# Reading substitutions in a nanobody designed against the Activator of middle period transcription

Target, Activator of middle period transcription: MSKITYIIKASEDALNEKTASILVHIIKHNFITSGEVREALSEQFSAAVVNSNIGVLIKKGFIENLVTD

Starting nanobody, numbered sequentially along its chain: QVQLQESGGGLVQPGGSLRLSCAASGRISRNAVMSWFRQAPGKEREFVAVAFWGKGSPFYADSVQGRFTVSRDDAKNTVYLQMNSLKPEDTAVYYCAILNSISSGLARLYWGQGTQVTVSS

All structures and outcomes here are computed rather than measured, so real binding may differ.

## Round 1: F52Y, A107F, L109M

What follows from F52Y in the binder's CDR2 loop, with A107F and L109M in CDR3?

Result: Predicted binding is much stronger, and this becomes the parent sequence. Y52 hydrogen-bonds to target K28, where phenylalanine only packed. F107 keeps the backbone hydrogen bond to target L15 and adds packing against E17 and A20. M109 reaches target I27 as well as F62. Any of the three could contribute.

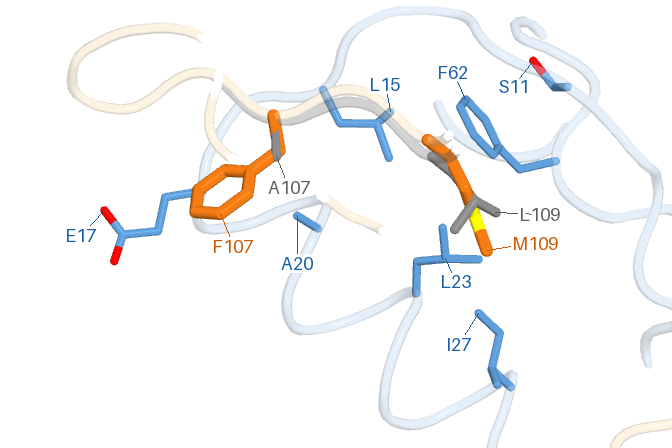
A107F and L109M near target L15, E17, A20, I27 and F62, with old side chains gray, new ones orange and target residues blue. Dashes in these pictures mark polar contacts in a single prediction; a bond that most other predictions lack is treated as absent in the text.

## Round 2: F59W

Does a larger ring at this CDR2 position matter?

Result: Predicted binding is about the same, so the parent sequence stays. Like phenylalanine, W59 lies against target K28 and H29. It adds a hydrogen bond to the K28 backbone, without evident benefit.

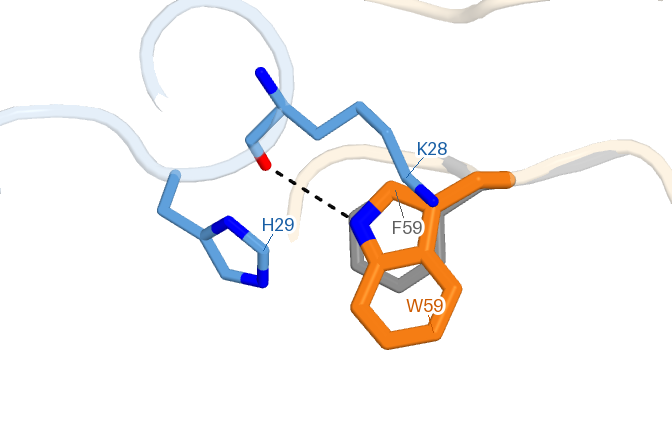
F59W beside target K28 and H29.

## Round 3: F59W, R108K

What if F59W is paired with R108K in CDR3?

Result: The pair leaves predicted binding essentially unchanged and is not kept. W59 behaves as before. K108 retains the positive charge and the hydrogen bond to the target's E12 backbone, while its packing shifts from E12 to D13 and A14.

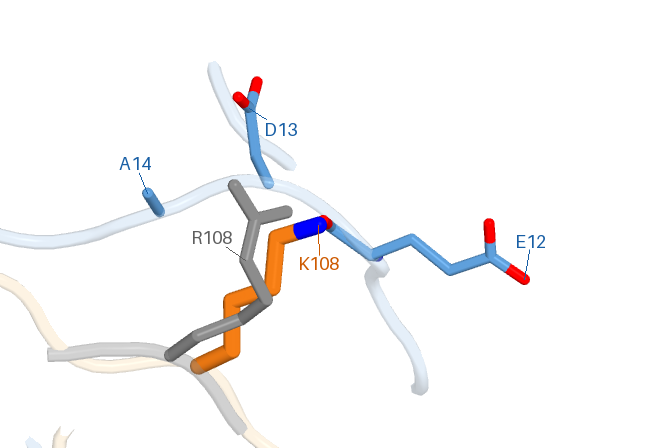
R108K beside target E12, D13 and A14.

## Round 4: F59T

How does a small, polar threonine fare at 59?

Result: No appreciable change in predicted binding follows, and F59 remains. T59 loses the packing on target H29 and only grazes K28, suggesting that the ring contributes little.

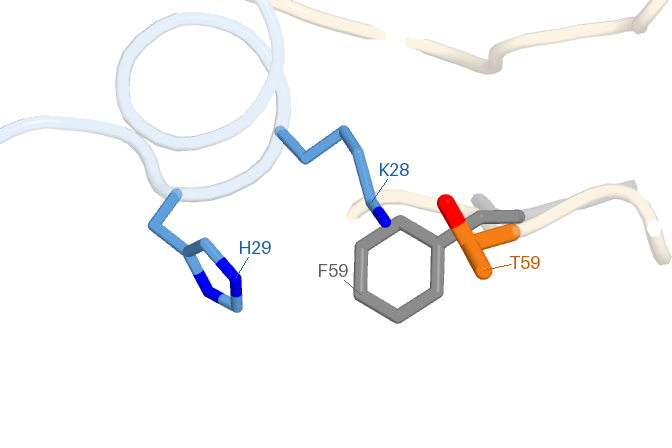
F59T near target K28 and H29.

## Round 5: M34L

What does exchanging one hydrophobic residue for another in CDR1 do?

Result: Predicted binding is stronger, and L34 joins the parent sequence. Neither residue touches the target consistently, so contacts do not explain the gain. This position usually faces a nanobody's core, where leucine might support the loop better.

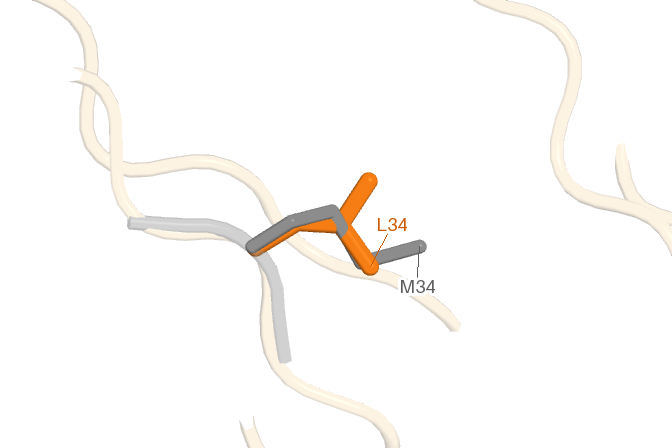
M34L, with no target residue close enough to be drawn.

## Round 6: Y52L

Can leucine stand in for tyrosine in CDR2?

Result: The substitution weakens predicted binding and is dropped. The hydrogen bond to target K28 disappears, L52 finds no lasting contact, and binder M109 loses target I27. Tyrosine's reach and hydroxyl probably suit the lysine better.

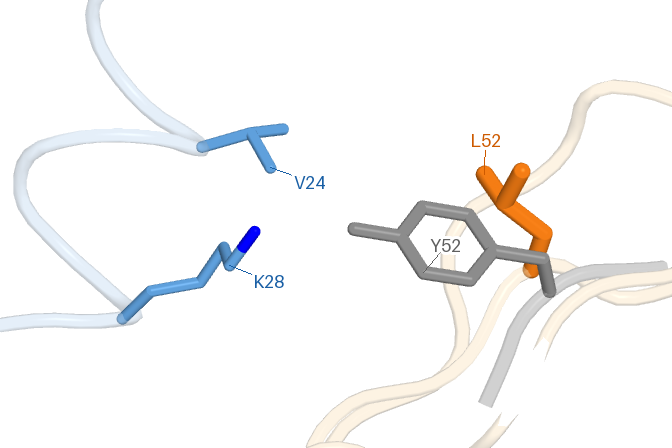
Y52L near target V24 and K28.

## Round 7: F59W, L99P, G105W

What happens when F59W accompanies L99P and G105W in CDR3?

Result: Predicted binding is far weaker, and all three are discarded. In the parent sequence, L99 packs against target A20 and G105 makes a backbone hydrogen bond with target E17. The variant has no reliable pose to compare. Since F59W alone was neutral, a loop distorted by proline or by replacing flexible glycine is plausible.

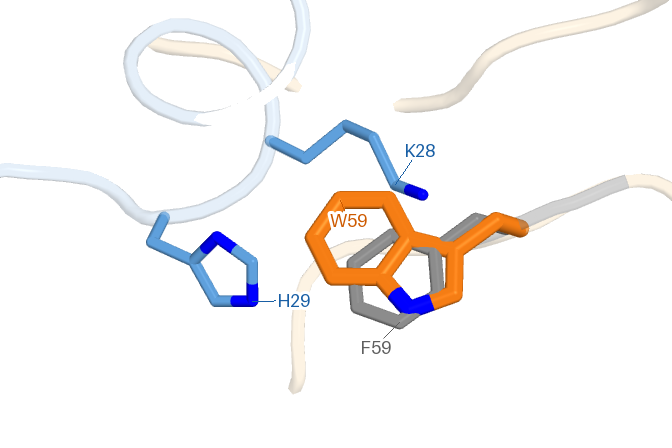
F59W near target K28 and H29, with the variant laid onto the earlier design's pose.

## Round 8: M109L

What does restoring the starting leucine at 109 do?

Result: With leucine back, predicted binding is weaker, so M109 stays. L109 touches target F62 but misses I27. Binder L106 also loses target A14, and framework W111 loses hydrogen bonds to the backbone of target S11 and E12. Methionine's longer, flexible chain may seat this whole stretch better.

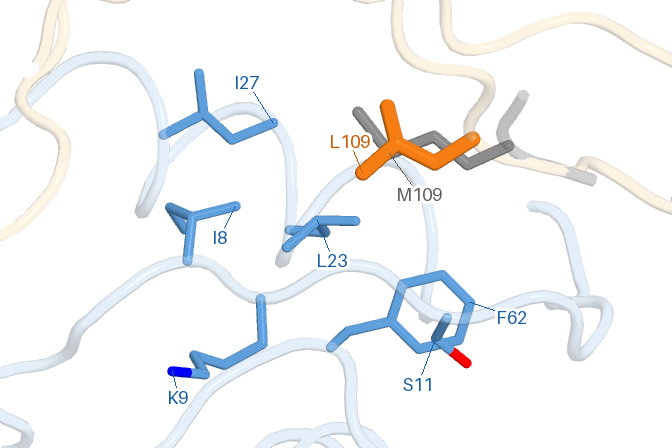
M109L among target S11, L23, I27 and F62.

## Round 9: V33M, S35P

How does CDR1 respond to methionine at 33 and proline at 35?

Result: Stronger binding is predicted, and both enter the parent sequence. V33 touched only V24 on the target helix, whereas M33 spans V24, I27 and K28. P35, like serine, merely brushes target I27. Binder V50, L99 and M109 lose packing on target K28, A20 and F62, respectively. The wider hydrophobic coverage may help, but neither substitution is tested alone.

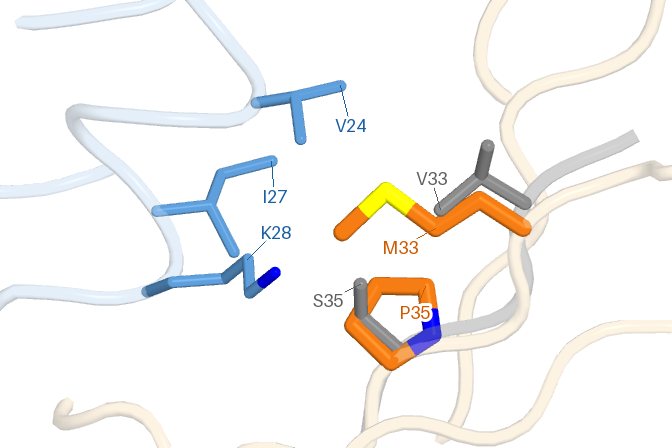
V33M and S35P beside target V24, I27 and K28.

## Round 10: F59L, F107A, Y110I

What comes of replacing three aromatic residues across CDR2 and CDR3?

Result: Predicted binding becomes much weaker, and the parent sequence stands. L59 still packs on target K28, and I110, like tyrosine, hardly meets target E12. A107 keeps its backbone bond to target L15 but cannot reach E17 or A20. That loss is a likely cause, though it is not isolated.

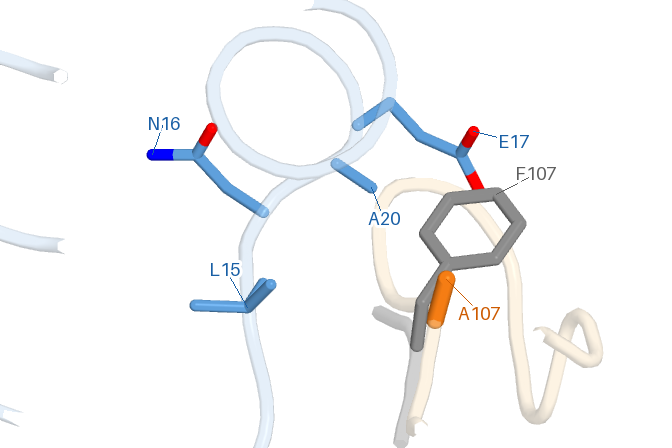
F107A near target L15, E17 and A20.

## Round 11: F59W

Does tryptophan at 59 behave differently in the current parent sequence?

Result: Predicted binding again holds level, and F59 is retained. W59 adds its hydrogen bond to the target's K28 backbone, while binder M33 loses target I27.

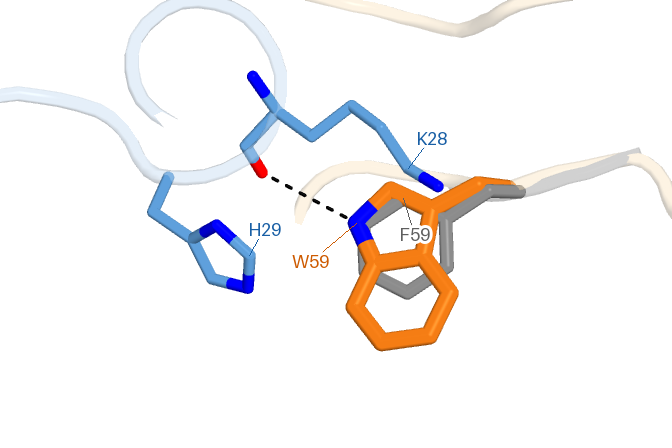
F59W next to target K28 and H29.

## Round 12: P58T, F59W

What if the neighboring CDR2 proline changes too?

Result: There is little difference in predicted binding, and neither substitution is adopted. Position 58 makes no sustained target contact as proline or threonine, and the contact changes of round 11 recur.

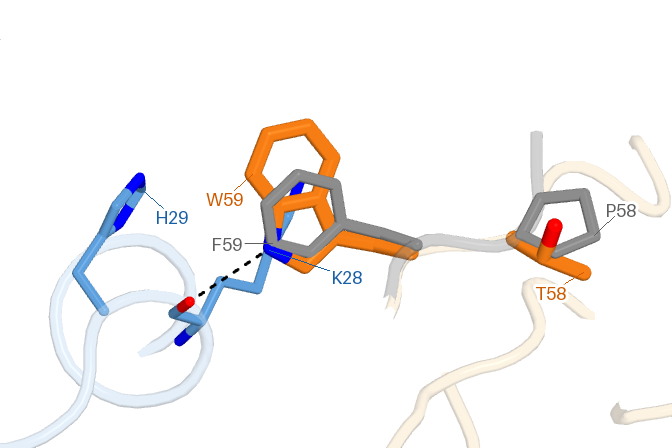
P58T and F59W near target K28 and H29.

## Round 13: M33V, I102L, F107A

How do two reversions fare alongside I102L in CDR3?

Result: This combination makes predicted binding far weaker and is set aside. V33 gives up target I27 and K28, A107 gives up E17 and A20, and binder M109 loses target I27. Position 102 has no steady contact either way. New packing by binder L99 and L106 apparently cannot compensate. F107A is shared with round 10, which adds to the suspicion against it.

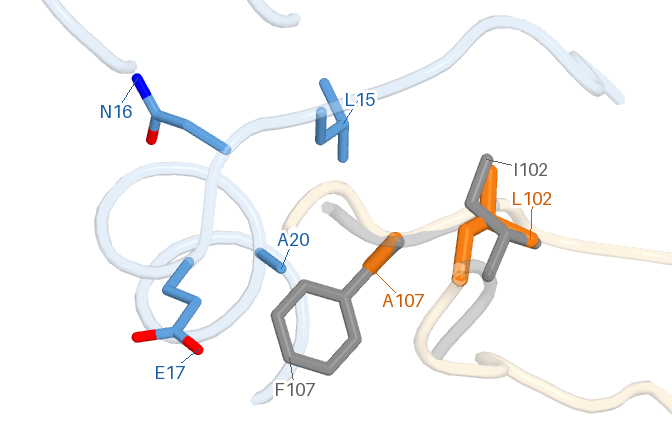
F107A and I102L, with target L15, E17 and A20.

## Round 14: P35M, F59L, R108L

What do hydrophobic replacements in all three CDR loops bring?

Result: Much weaker binding is predicted, so none is carried forward. M35 and L59 largely repeat the old contacts. L108 packs against target E12, D13 and A14 but lacks arginine's hydrogen bond to the E12 backbone. Binder W111 also loses its backbone bond to E12, and M33 loses target I27. Leucine may suit this acidic loop poorly, although P35M could also reshape the binder.

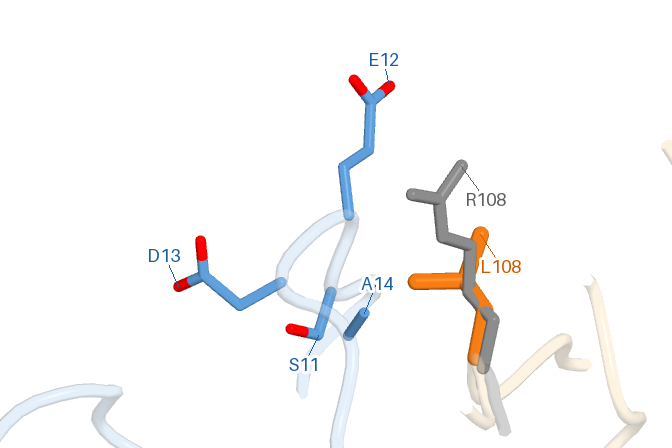
R108L beside target E12, D13 and A14.

## Round 15: M33V, F107L

What if M33V is paired with leucine at 107?

Result: Predicted binding stays about level, as the parent sequence carries on. L107 retains target L15 and E17 but loses A20. V33 touches only target V24, while binder V50 and M109 regain target K28 and F62. Methionine at 33 therefore looks dispensable, and an unlikely sole explanation for round 13.

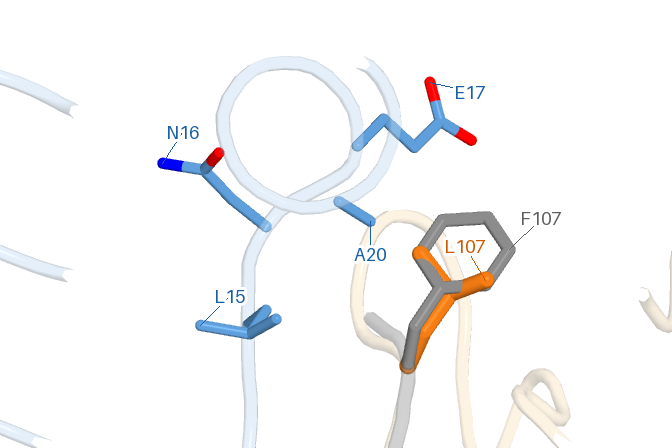
F107L near target L15, E17 and A20.

## Round 16: M109H

Can histidine take methionine's place at 109?

Result: On its own, this substitution makes predicted binding far weaker, and it is rejected. M109 packs on target I27, but no dependable pose emerges with H109. A rigid, polar ring probably fits these hydrophobic surroundings badly.

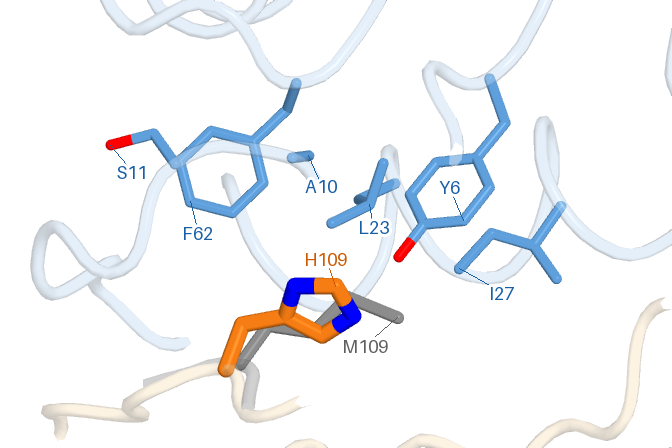
M109H near target L23, I27 and F62.

## Round 17: F107V

How does branched valine do at 107?

Result: Predicted binding is comparable, and F107 stays. V107 keeps the backbone bond to target L15 and packing on A20, but loses E17. Binder M33 and M109 lose target I27, with M109 regaining F62. An aromatic ring appears unnecessary here.

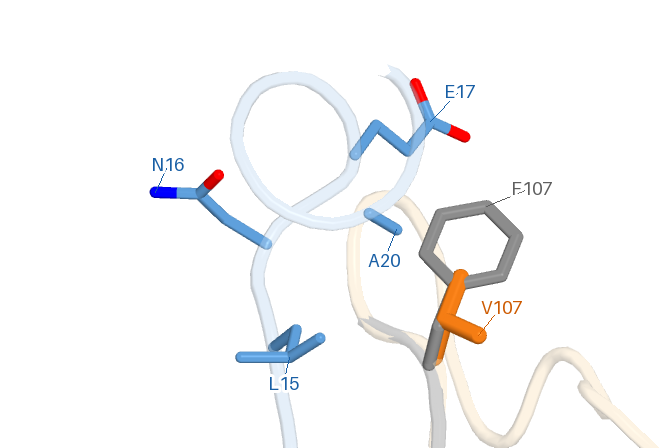
F107V near target L15, E17 and A20.

## Round 18: L99H, L106I, F107W

What follows from changing these three CDR3 residues together?

Result: Predicted binding ends up much weaker, leaving the parent sequence in place. H99 packs against target A20, which leucine only skimmed. I106 shifts from target A14 to L15 and N16, and W107 adds a hydrogen bond to target E17. Meanwhile binder F47 loses target K28, and M109 loses target I27. Crowding or a buried polar histidine might outweigh the new contacts, but no single cause is established.

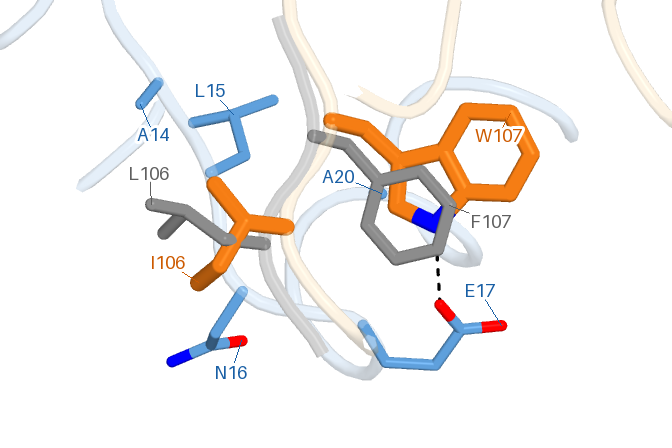
F107W and L106I beside target A14, L15, N16, E17 and A20.

## What the target wants

The best design comes from round 9 and carries V33M, M34L, S35P, F52Y, A107F and L109M. Its modelled interface is confident, and its predicted binding is much stronger than at the start.

Final sequence: QVQLQESGGGLVQPGGSLRLSCAASGRISRNAMLPWFRQAPGKEREFVAVAYWGKGSPFYADSVQGRFTVSRDDAKNTVYLQMNSLKPEDTAVYYCAILNSISSGLFRMYWGQGTQVTVSS

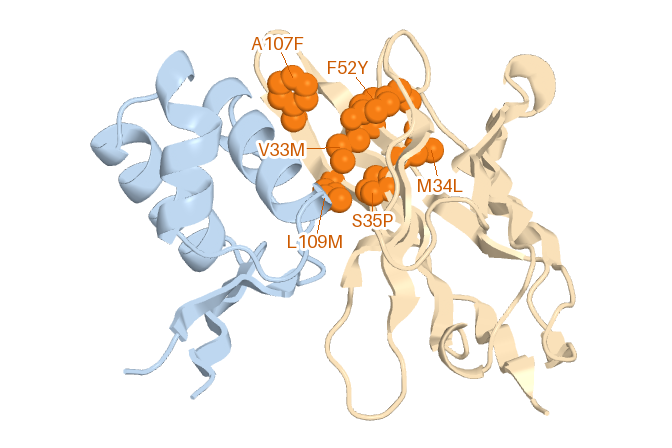
The whole final complex, with the target pale blue, the binder pale orange and side chains that differ from the start as orange spheres.

The predictions favor hydrophobic cover over the target's V24, I27 and K28 helix, supplied by binder M33, F37, F47 and M109. At 109, methionine beats leucine and, by a wide margin, histidine. At 52, tyrosine's hydrogen bond to target K28 goes with a better outcome than leucine gives. Away from the interface, leucine is preferred to methionine at 34.

Along the target's E12 to E17 stretch, the models favor preserving the hydrogen bonds that binder G105, F107, R108 and W111 make to the backbone. Position 107 accepts phenylalanine, leucine or valine, while 108 accepts arginine or lysine. Framework F37, E44 and W111 cover the target's I7 and I8 strand, though they were never varied.

Position 59 is tolerant and offers little predicted gain. Alanine or tryptophan at 107, leucine at 108, proline or histidine at 99 and tryptophan at 105 appear only in combinations with much weaker predicted binding, so they are best avoided, even though their individual effects remain unresolved.